# Reading the interface of a minibinder for a DUF6630 protein

The target is a DUF6630 domain-containing protein from Candidatus Methanoplasma termitum, possibly a single domain of it. Its binding site combines helix surfaces with several loops, one of them distinctly acidic.

Target sequence: MHGSLLSIIEFLKDYKEPEKPKVPRIEGVKLNKQAMERFLVQLGANNVNAQRIVDMANSPSDNFEKNEKELRKYQILEPSKEMYLLFLVAVMEEDGIMATVDWKAEYSDVVYALKEISGISLESDDGGKHKRSTAEKILSVLNQEVESRTDKTIFVIGTDSDSYSFGLIEKDKLNELKKTGKELGIKVKQPKK

The starting minibinder, 93 residues long: MARYLVIIHYEENSEDRDKEREEIRERIKEFIKQVLPDLGIPEEDYRMRILSSPFSPYISVKIKIFKDFPREVIEELARRIEKFGMRVYYEEE

A model of the two together, with the target as the first chain:
Amino acid sequence: MHGSLLSIIEFLKDYKEPEKPKVPRIEGVKLNKQAMERFLVQLGANNVNAQRIVDMANSPSDNFEKNEKELRKYQILEPSKEMYLLFLVAVMEEDGIMATVDWKAEYSDVVYALKEISGISLESDDGGKHKRSTAEKILSVLNQEVESRTDKTIFVIGTDSDSYSFGLIEKDKLNELKKTGKELGIKVKQPKK
Amino acid sequence: MARYLVIIHYEENSEDRDKEREEIRERIKEFIKQVLPDLGIPEEDYRMRILSSPFSPYISVKIKIFKDFPREVIEELARRIEKFGMRVYYEEE
């Protein structure tokens, strides 16, 4: 353990961080804290700090500067209007209630991600059947099994990125989540076939 | 458990963003899928997440490695990533 930490420190001594481009101050968006709290409750994430997410939305540049190291861990490398949404998804991933896959993720990667948040035992080998499918198409196929075996369905949060961030919700609660999402400017949908 | 996080910045004056970014993502994915097994880290021992935004000048890759590996492996991985034209961070969780 200590030897691994020292090796990491020595490695970082030789690394030179690329020069960051100057980013203009990013004007925030106004989010209703109570709506964010409801959204988090609907996601089953009651212990997530809604105020941090609202702060990220209201003052993205200031909050990026204050939290740059933590945000880098989440692959958030500059301030933006959408930073609060990327942060929300990242925190949900840490809590194990959401996952993110690349839009061209392989079938086994999507199955692994879904298993991590659901505990559902799914076959990882599709025999190459979905080799040319997008991750959203794969999620749509897997959602048929989720819906047949459970009272839940897969939802996707639009993050305006080359990835699909998804979670599970009870089928009869999806419309409520969509409505609260709309109040926050968050697009909640099911994976398209 | 040691973890190896790679954040790869691709800075580009991109004027044909859609197709060029897709090609670059595939090249990065292919490169990582070749390099990690060559260094003794097979596909079952890591997870890769590639993230980009149409508004960002970069593509980032996070690699989570589930097993310990020697310092020489870390250093060789970093050298190969830099030879590929990318920057690397290393962090432990």

All structures and outcomes here are computed rather than measured, with effects on binding inferred from models of the complex.

## 1. R25K, K33L and F66W

In the binder's first helix, Arg25 forms salt bridges with target Asp102 and Asp162, and Lys33 with target Glu106, while binder loop residue Phe66 grazes target Tyr112. What do R25K, K33L and F66W do?

The variant ranks lower, so the starting design remains the running best. No reliable pose emerges. Leucine cannot form a salt bridge, and lysine may span two aspartates less well than arginine.

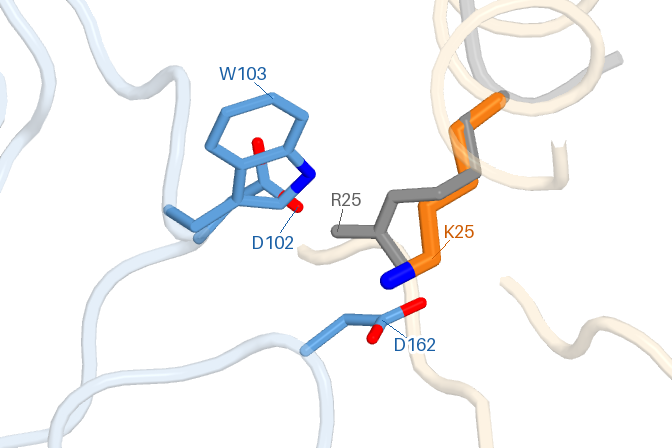
R25K overlaid on the earlier pose near target Asp102 and Asp162, with the old side chain gray, the new one orange and target residues blue. The close-ups each come from a single predicted structure, whose polar contacts are dashed; the text counts only contacts that most of the models share.

## 2. E22P, E26A and V61F

Binder Glu22 rests against target Trp103 and pairs with target Lys104, which its helix neighbour Glu26 brushes. Binder Val61, in strand 3, grazes target Gln75. How do E22P, E26A and V61F fare?

They are predicted to weaken binding and are dropped. The binder's placement is uncertain, but proline could distort the helix as well as remove a charge pair.

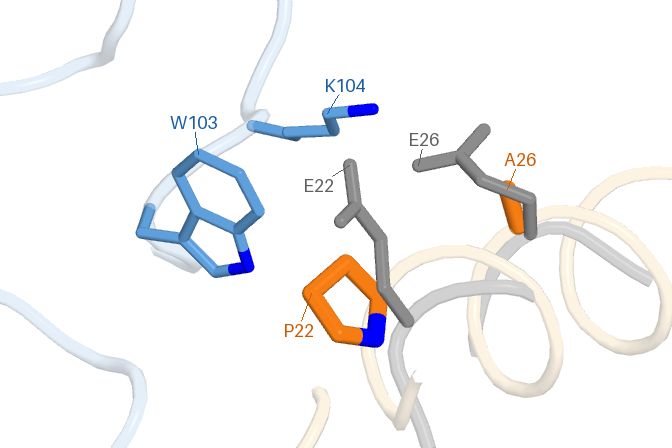
E22P and E26A overlaid on the earlier pose, beside target Trp103 and Lys104.

## 3. R49K and L51F

On binder strand 2, Arg49 contacts target Gln75, Glu93 and Thr100, and Leu51 lies against target Gln75. What follows from R49K and L51F?

The modelled interface improves, making this the running best. Lys49 keeps the Glu93 salt bridge and a backbone hydrogen bond to Gln75, while Phe51 also reaches target Leu86. The pose shifts, bringing binder Ser53 and Phe55 onto target Asp160 and taking binder Tyr89 and Glu91 off target Arg72. Added hydrophobic packing may help, though neither substitution is tested alone.

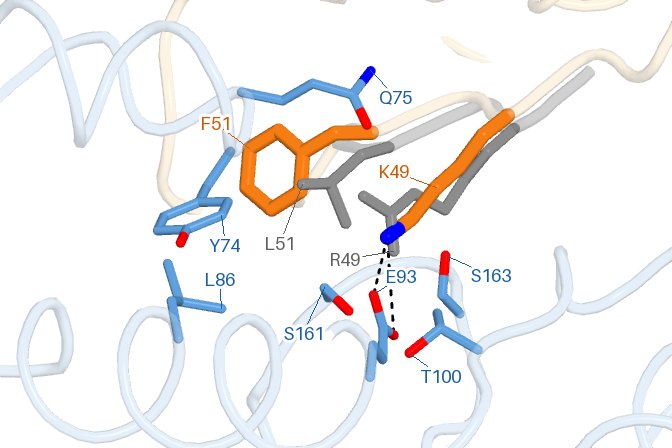
R49K and L51F with target Gln75, Leu86, Glu93 and Thr100.

## 4. S60L and V88Y

Binder Ser60, in strand 3, hydrogen-bonds to target Gln75, while binder Val88, in strand 4, has no stable target contact. What happens with S60L and V88Y?

The modelled interface deteriorates sharply, and both are discarded. There is no dependable pose, but leucine lacks serine's hydroxyl and may crowd Gln75. Tyr88 could also contribute.

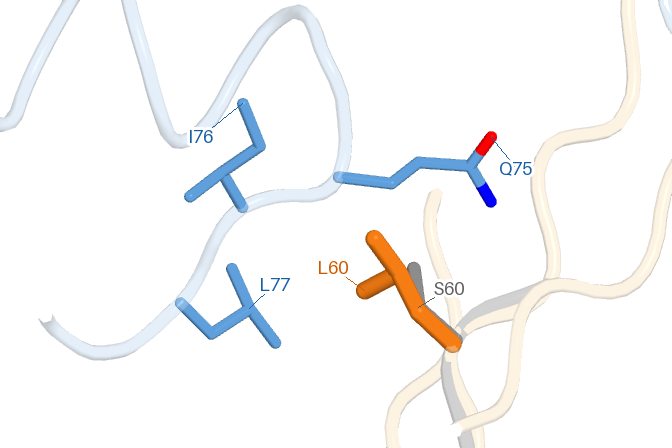
S60L superimposed on the earlier pose, near target Gln75, Ile76 and Leu77.

## 5. E22S, R47Q and Y90Q

Binder Glu22 pairs with target Lys104, and binder strand residues Arg47 and Tyr90 touch target Tyr112 and Leu5, respectively. Where does a variant with E22S, R47Q and Y90Q rank?

It ranks far lower and is set aside. Its position on the target is unresolved, perhaps because a salt bridge and two packing side chains go at once.

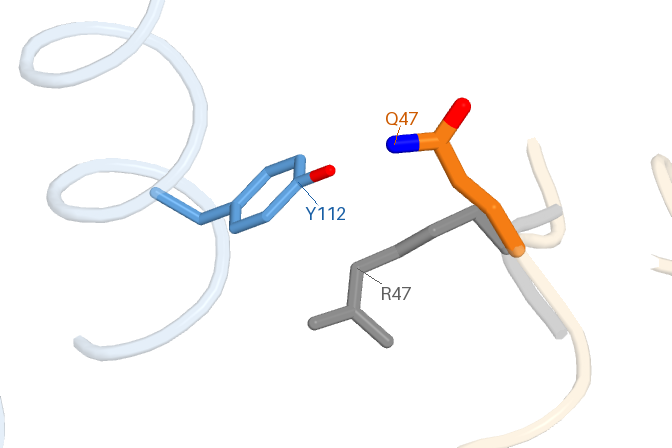
R47Q placed on the earlier pose, next to target Tyr112.

## 6. E22Q and K33L

The binder's first helix makes salt bridges from Glu22 to target Lys104 and from Lys33 to target Glu106. What is the effect of E22Q with K33L?

The pair is predicted to weaken binding greatly and is not kept. No convincing complex results. Neutralizing both residues plausibly removes attraction that helps position the helix.

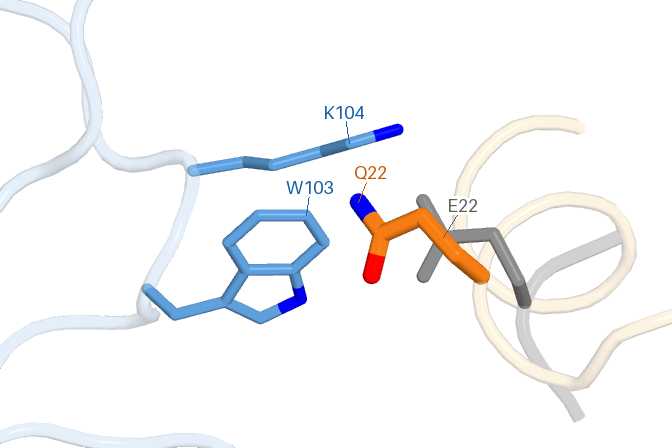
E22Q overlaid on the earlier pose, with target Trp103 and Lys104.

## 7. E22K, K33I and P54S

Binder Glu22 and Lys33 still hold those bridges, and binder loop residue Pro54 skims target Asp160 and Asp162. How do E22K, K33I and P54S compare with the running best?

This variant ranks far lower and is dropped. Without a trustworthy pose the cause is unclear, although binder Lys22 could repel target Lys104.

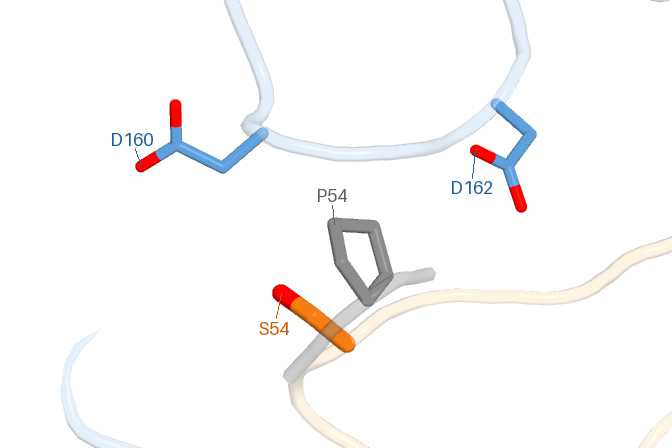
P54S superimposed on the earlier pose, near target Asp160 and Asp162.

## 8. S52N, P54A and R87L

Binder loop residue Ser52 hydrogen-bonds to target Asp162 through backbone and side chain, with Pro54 grazing the same target loop. Binder Arg87, in strand 4, leans on target Tyr15. What comes of S52N, P54A and R87L?

The modelled interface deteriorates badly, so none is retained. The new contacts are uncertain. Asparagine may not reproduce serine's close fit, but the other substitutions could matter as much.

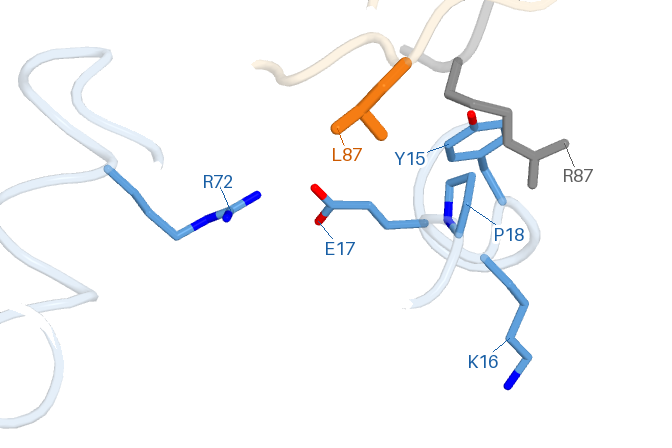
R87L with target Tyr15, Glu17, Pro18 and Arg72.

## 9. E15G, R25K and P57D

In the binder's loops, Glu15 has no steady partner and Pro57 touches target Glu78, while binder Arg25 pairs with target Asp102. What do E15G, R25K and P57D bring?

They are predicted to weaken binding substantially and are discarded. No clear pose is found. Aspartate might be repelled by Glu78, and both loop substitutions could add flexibility.

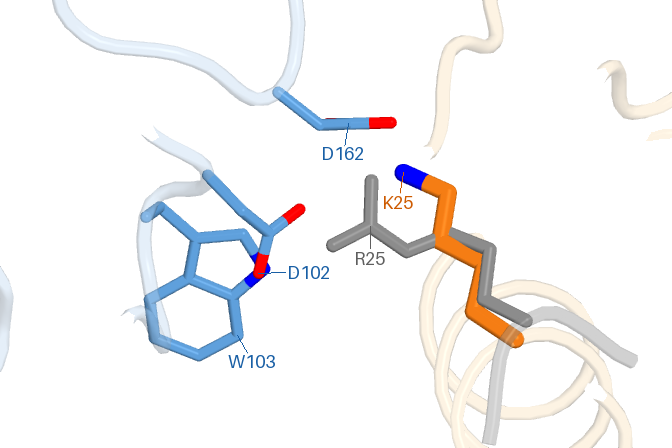
R25K placed on the earlier pose, beside target Asp102, Trp103 and Asp162.

## 10. I8E and S53M

Binder Ile8, in strand 1, sits against target Leu77. Binder loop residue Ser53 touches target Ser161 and hydrogen-bonds to target Asp160 and Asp162. How does the interface respond to I8E and S53M?

The variant ranks lower, leaving the running best unchanged. In a shifted pose, binder Glu8 keeps the Leu77 contact and pairs with target Arg72, but Met53 makes neither hydrogen bond, and binder Phe55 leaves Asp160. Methionine may be too bulky here.

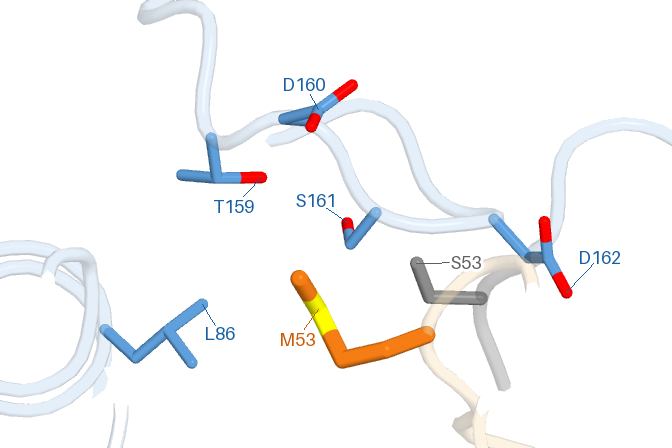
S53M near target Asp160, Ser161 and Asp162, with the old binder overlaid on the new pose.

## 11. Y10R and F55Y

Binder Tyr10, in strand 1, lies against target Pro18 and Lys20, and binder loop residue Phe55 against target Asp160. What results from Y10R and F55Y?

The modelled interface deteriorates steeply, and the pair is dropped. The binder cannot be placed reliably, but trading an aromatic ring for a positive charge beside Lys20 is a plausible cause.

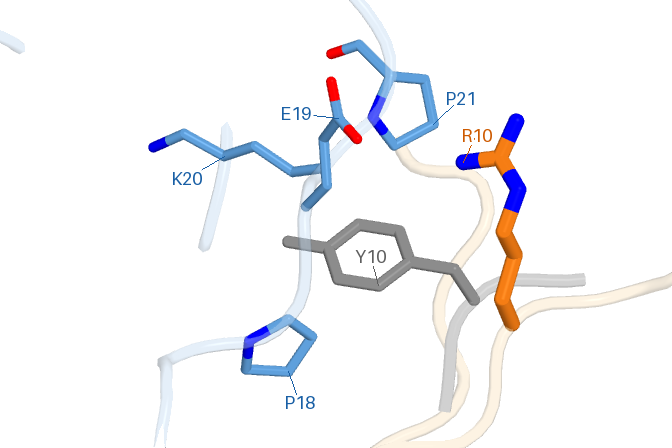
Y10R superimposed on the earlier pose, near target Pro18 and Lys20.

## 12. E30Q, Q34H and F55Y

Binder Glu30 and Gln34, in the first helix, lack stable target contacts, and binder Phe55 still touches target Asp160. How do E30Q, Q34H and F55Y fare?

The variant ranks higher and becomes the running best. Tyr55 stays on Asp160, while Gln30 and His34 find no steady partner, so local contacts do not explain the gain. As the pose shifts, binder Arg87 pairs with target Glu17 and binder Lys33 releases target Glu106. Tolerance of F55Y here points toward Y10R as the previous variant's problem.

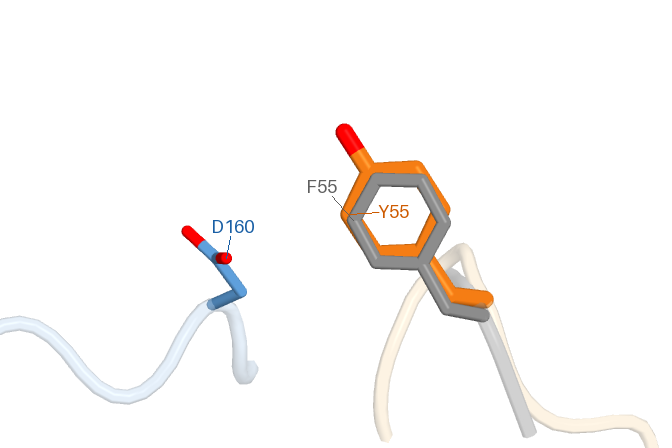
F55Y beside target Asp160.

## 13. P57D

Binder Pro57 now only brushes target Glu78. What does P57D do alone?

It is predicted to weaken binding greatly, so proline stays. Asp57 scarcely reaches target Pro21 and Glu78. Despite some gains elsewhere, binder Arg21 loses a salt bridge to target Asp162, and binder Ser53 its hydrogen bond to target Asp160. Proline probably shapes the loop, and a negative charge may sit poorly near Glu78.

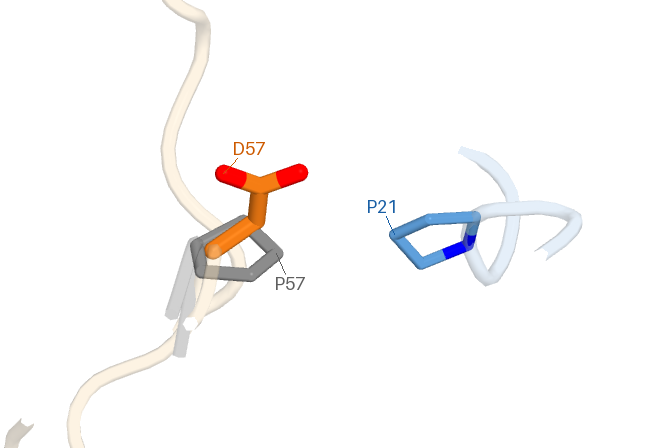
P57D near target Pro21, with the old binder overlaid on the new pose.

## 14. V35L, S56L and R87K

Binder Val35, in the first helix, has no stable target contact. Binder loop residue Ser56 hydrogen-bonds to target Glu78, and binder Arg87 pairs with target Glu17. What follows from V35L, S56L and R87K?

The modelled interface improves, and all three are carried forward. Both polar contacts vanish, Leu56 merely grazes target Ser80 and Leu86, and Leu35 and Lys87 have no steady partners. The benefit may be indirect, since binder Val6, Pro57 and Tyr58 gain contacts with target Leu77, Glu78 and Gln75, respectively.

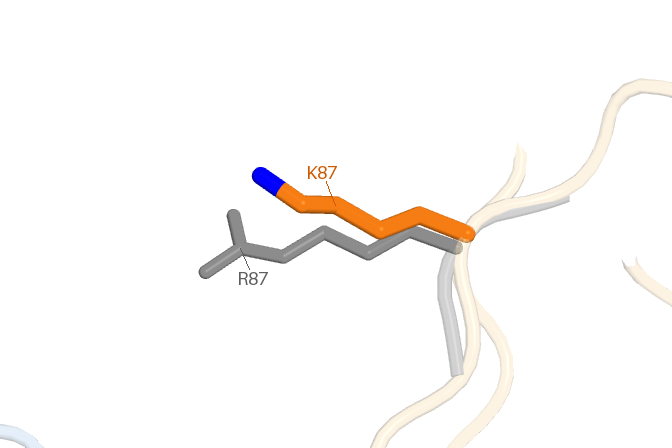
R87K with the old binder overlaid on the new pose and no target residue near enough to draw.

## 15. E22L

Binder Glu22 now packs against and hydrogen-bonds to target Trp103, but lies near the like charge of target Asp162. Where does E22L rank?

It ranks lower, and glutamate is retained. Leu22 touches both residues without the hydrogen bond, while binder Tyr4 and Val6 lose packing. That bond seems to be worth more than relief from the repulsion.

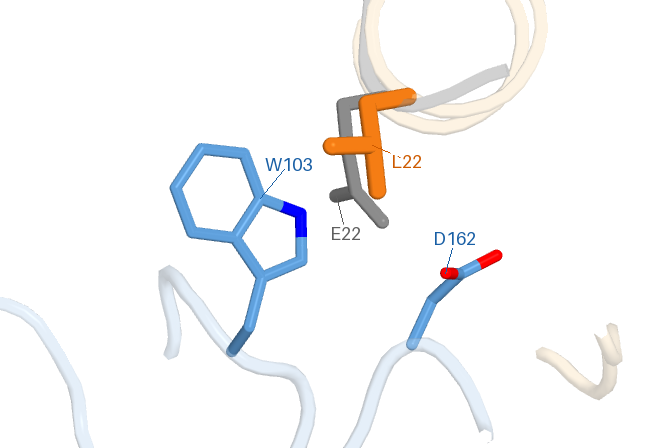
E22L with target Trp103 and Asp162, the old binder superimposed on the new pose.

## 16. V6Q and K62G

Binder Val6, in strand 1, touches target Arg72 and Leu77. Binder Lys62, in strand 3, lies along target Gln75 and hydrogen-bonds to the backbone of target Lys73. What happens with V6Q and K62G?

The modelled interface deteriorates severely, and neither is kept. Gln6 bonds to the Arg72 backbone and touches Gln75 but leaves Leu77, while Gly62 hardly reaches Gln75. Binder Lys49 also loses its backbone bond to Gln75. A looser hold on this target loop is the likely cost.

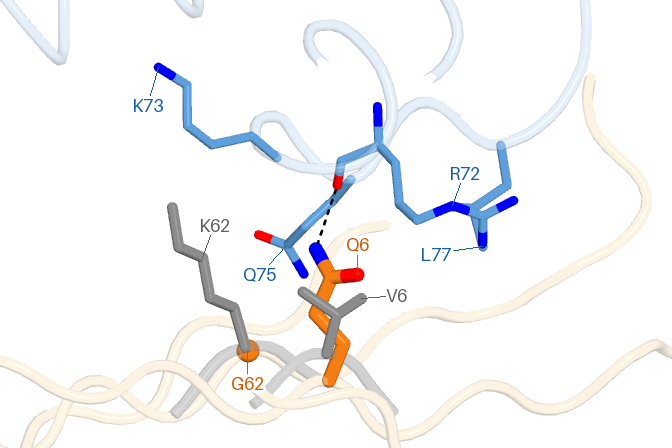
V6Q and K62G with target Arg72, Lys73, Gln75 and Leu77.

## 17. S53A

Binder Ser53 hydrogen-bonds to the backbone of target Asp160 and rests on target Ser161. What is the effect of S53A?

It is predicted to strengthen binding and joins the running best. Ala53 keeps only the Ser161 contact, but binder Tyr55 gains packing with target Glu82 and a hydrogen bond to the backbone of target Thr159. Binder Tyr10 also reaches target Glu78. Together with the methionine variant, this suggests that small size matters more here than a hydroxyl.

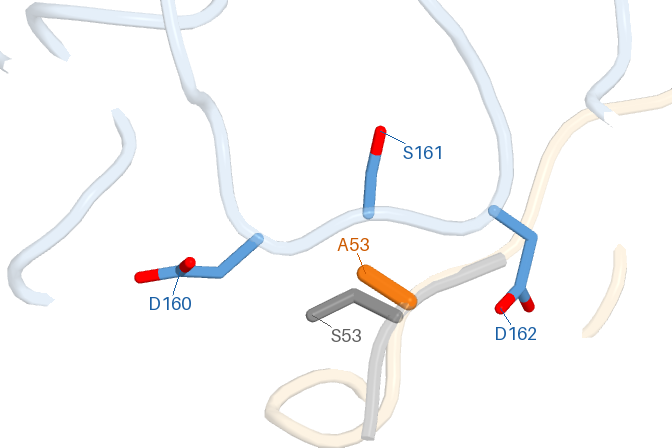
S53A beside target Asp160, Ser161 and Asp162.

## What this target wants from a binder

The overall best is variant 17, which ranks far higher than the start and carries E30Q, Q34H, V35L, R49K, L51F, S53A, F55Y, S56L and R87K.

Its sequence: MARYLVIIHYEENSEDRDKEREEIRERIKQFIKHLLPDLGIPEEDYRMKIFSAPYLPYISVKIKIFKDFPREVIEELARRIEKFGMKVYYEEE

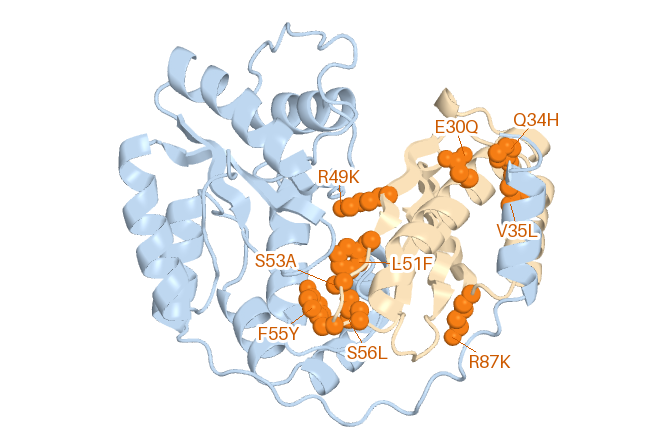
The whole final complex, with the target pale blue, the binder pale orange and side chains that differ from the start as orange spheres.

The predictions favor a binder sheet that covers target Arg72 to Glu78. In the confidently modelled final interface, binder Val6, Ile8 and Tyr58 supply nonpolar surface for target Leu77, while binder Lys49, Ser60 and Lys62 provide hydrogen bonds around target Gln75. Lys49 also pairs with target Glu93, and aromatic binder Phe51 reaches target Leu86.

At the target's acidic loop, Asp160 to Asp162, the models favor hydrogen-bonding Ser52, small Ala53 and aromatic Tyr55 on the binder, with rigid Pro57 just beyond. The binder's first helix offers polar Glu22 to target Trp103 and positive Arg25 to target Asp102. Binder Tyr10 lays its ring against target Lys20, and binder Phe31 and Phe84, both untested, cover target Leu12.

The clearest things to avoid, each tested alone, are aspartate at binder position 57 and leucine at 22. Combined substitutions argue more tentatively against bulk at binder positions 53 and 60, positive charge at 10 and 22, and removing the packing at 6 and 62. A new salt bridge does not guarantee a higher rank, and a polar contact can be worth giving up when neighbouring residues fit better in the model.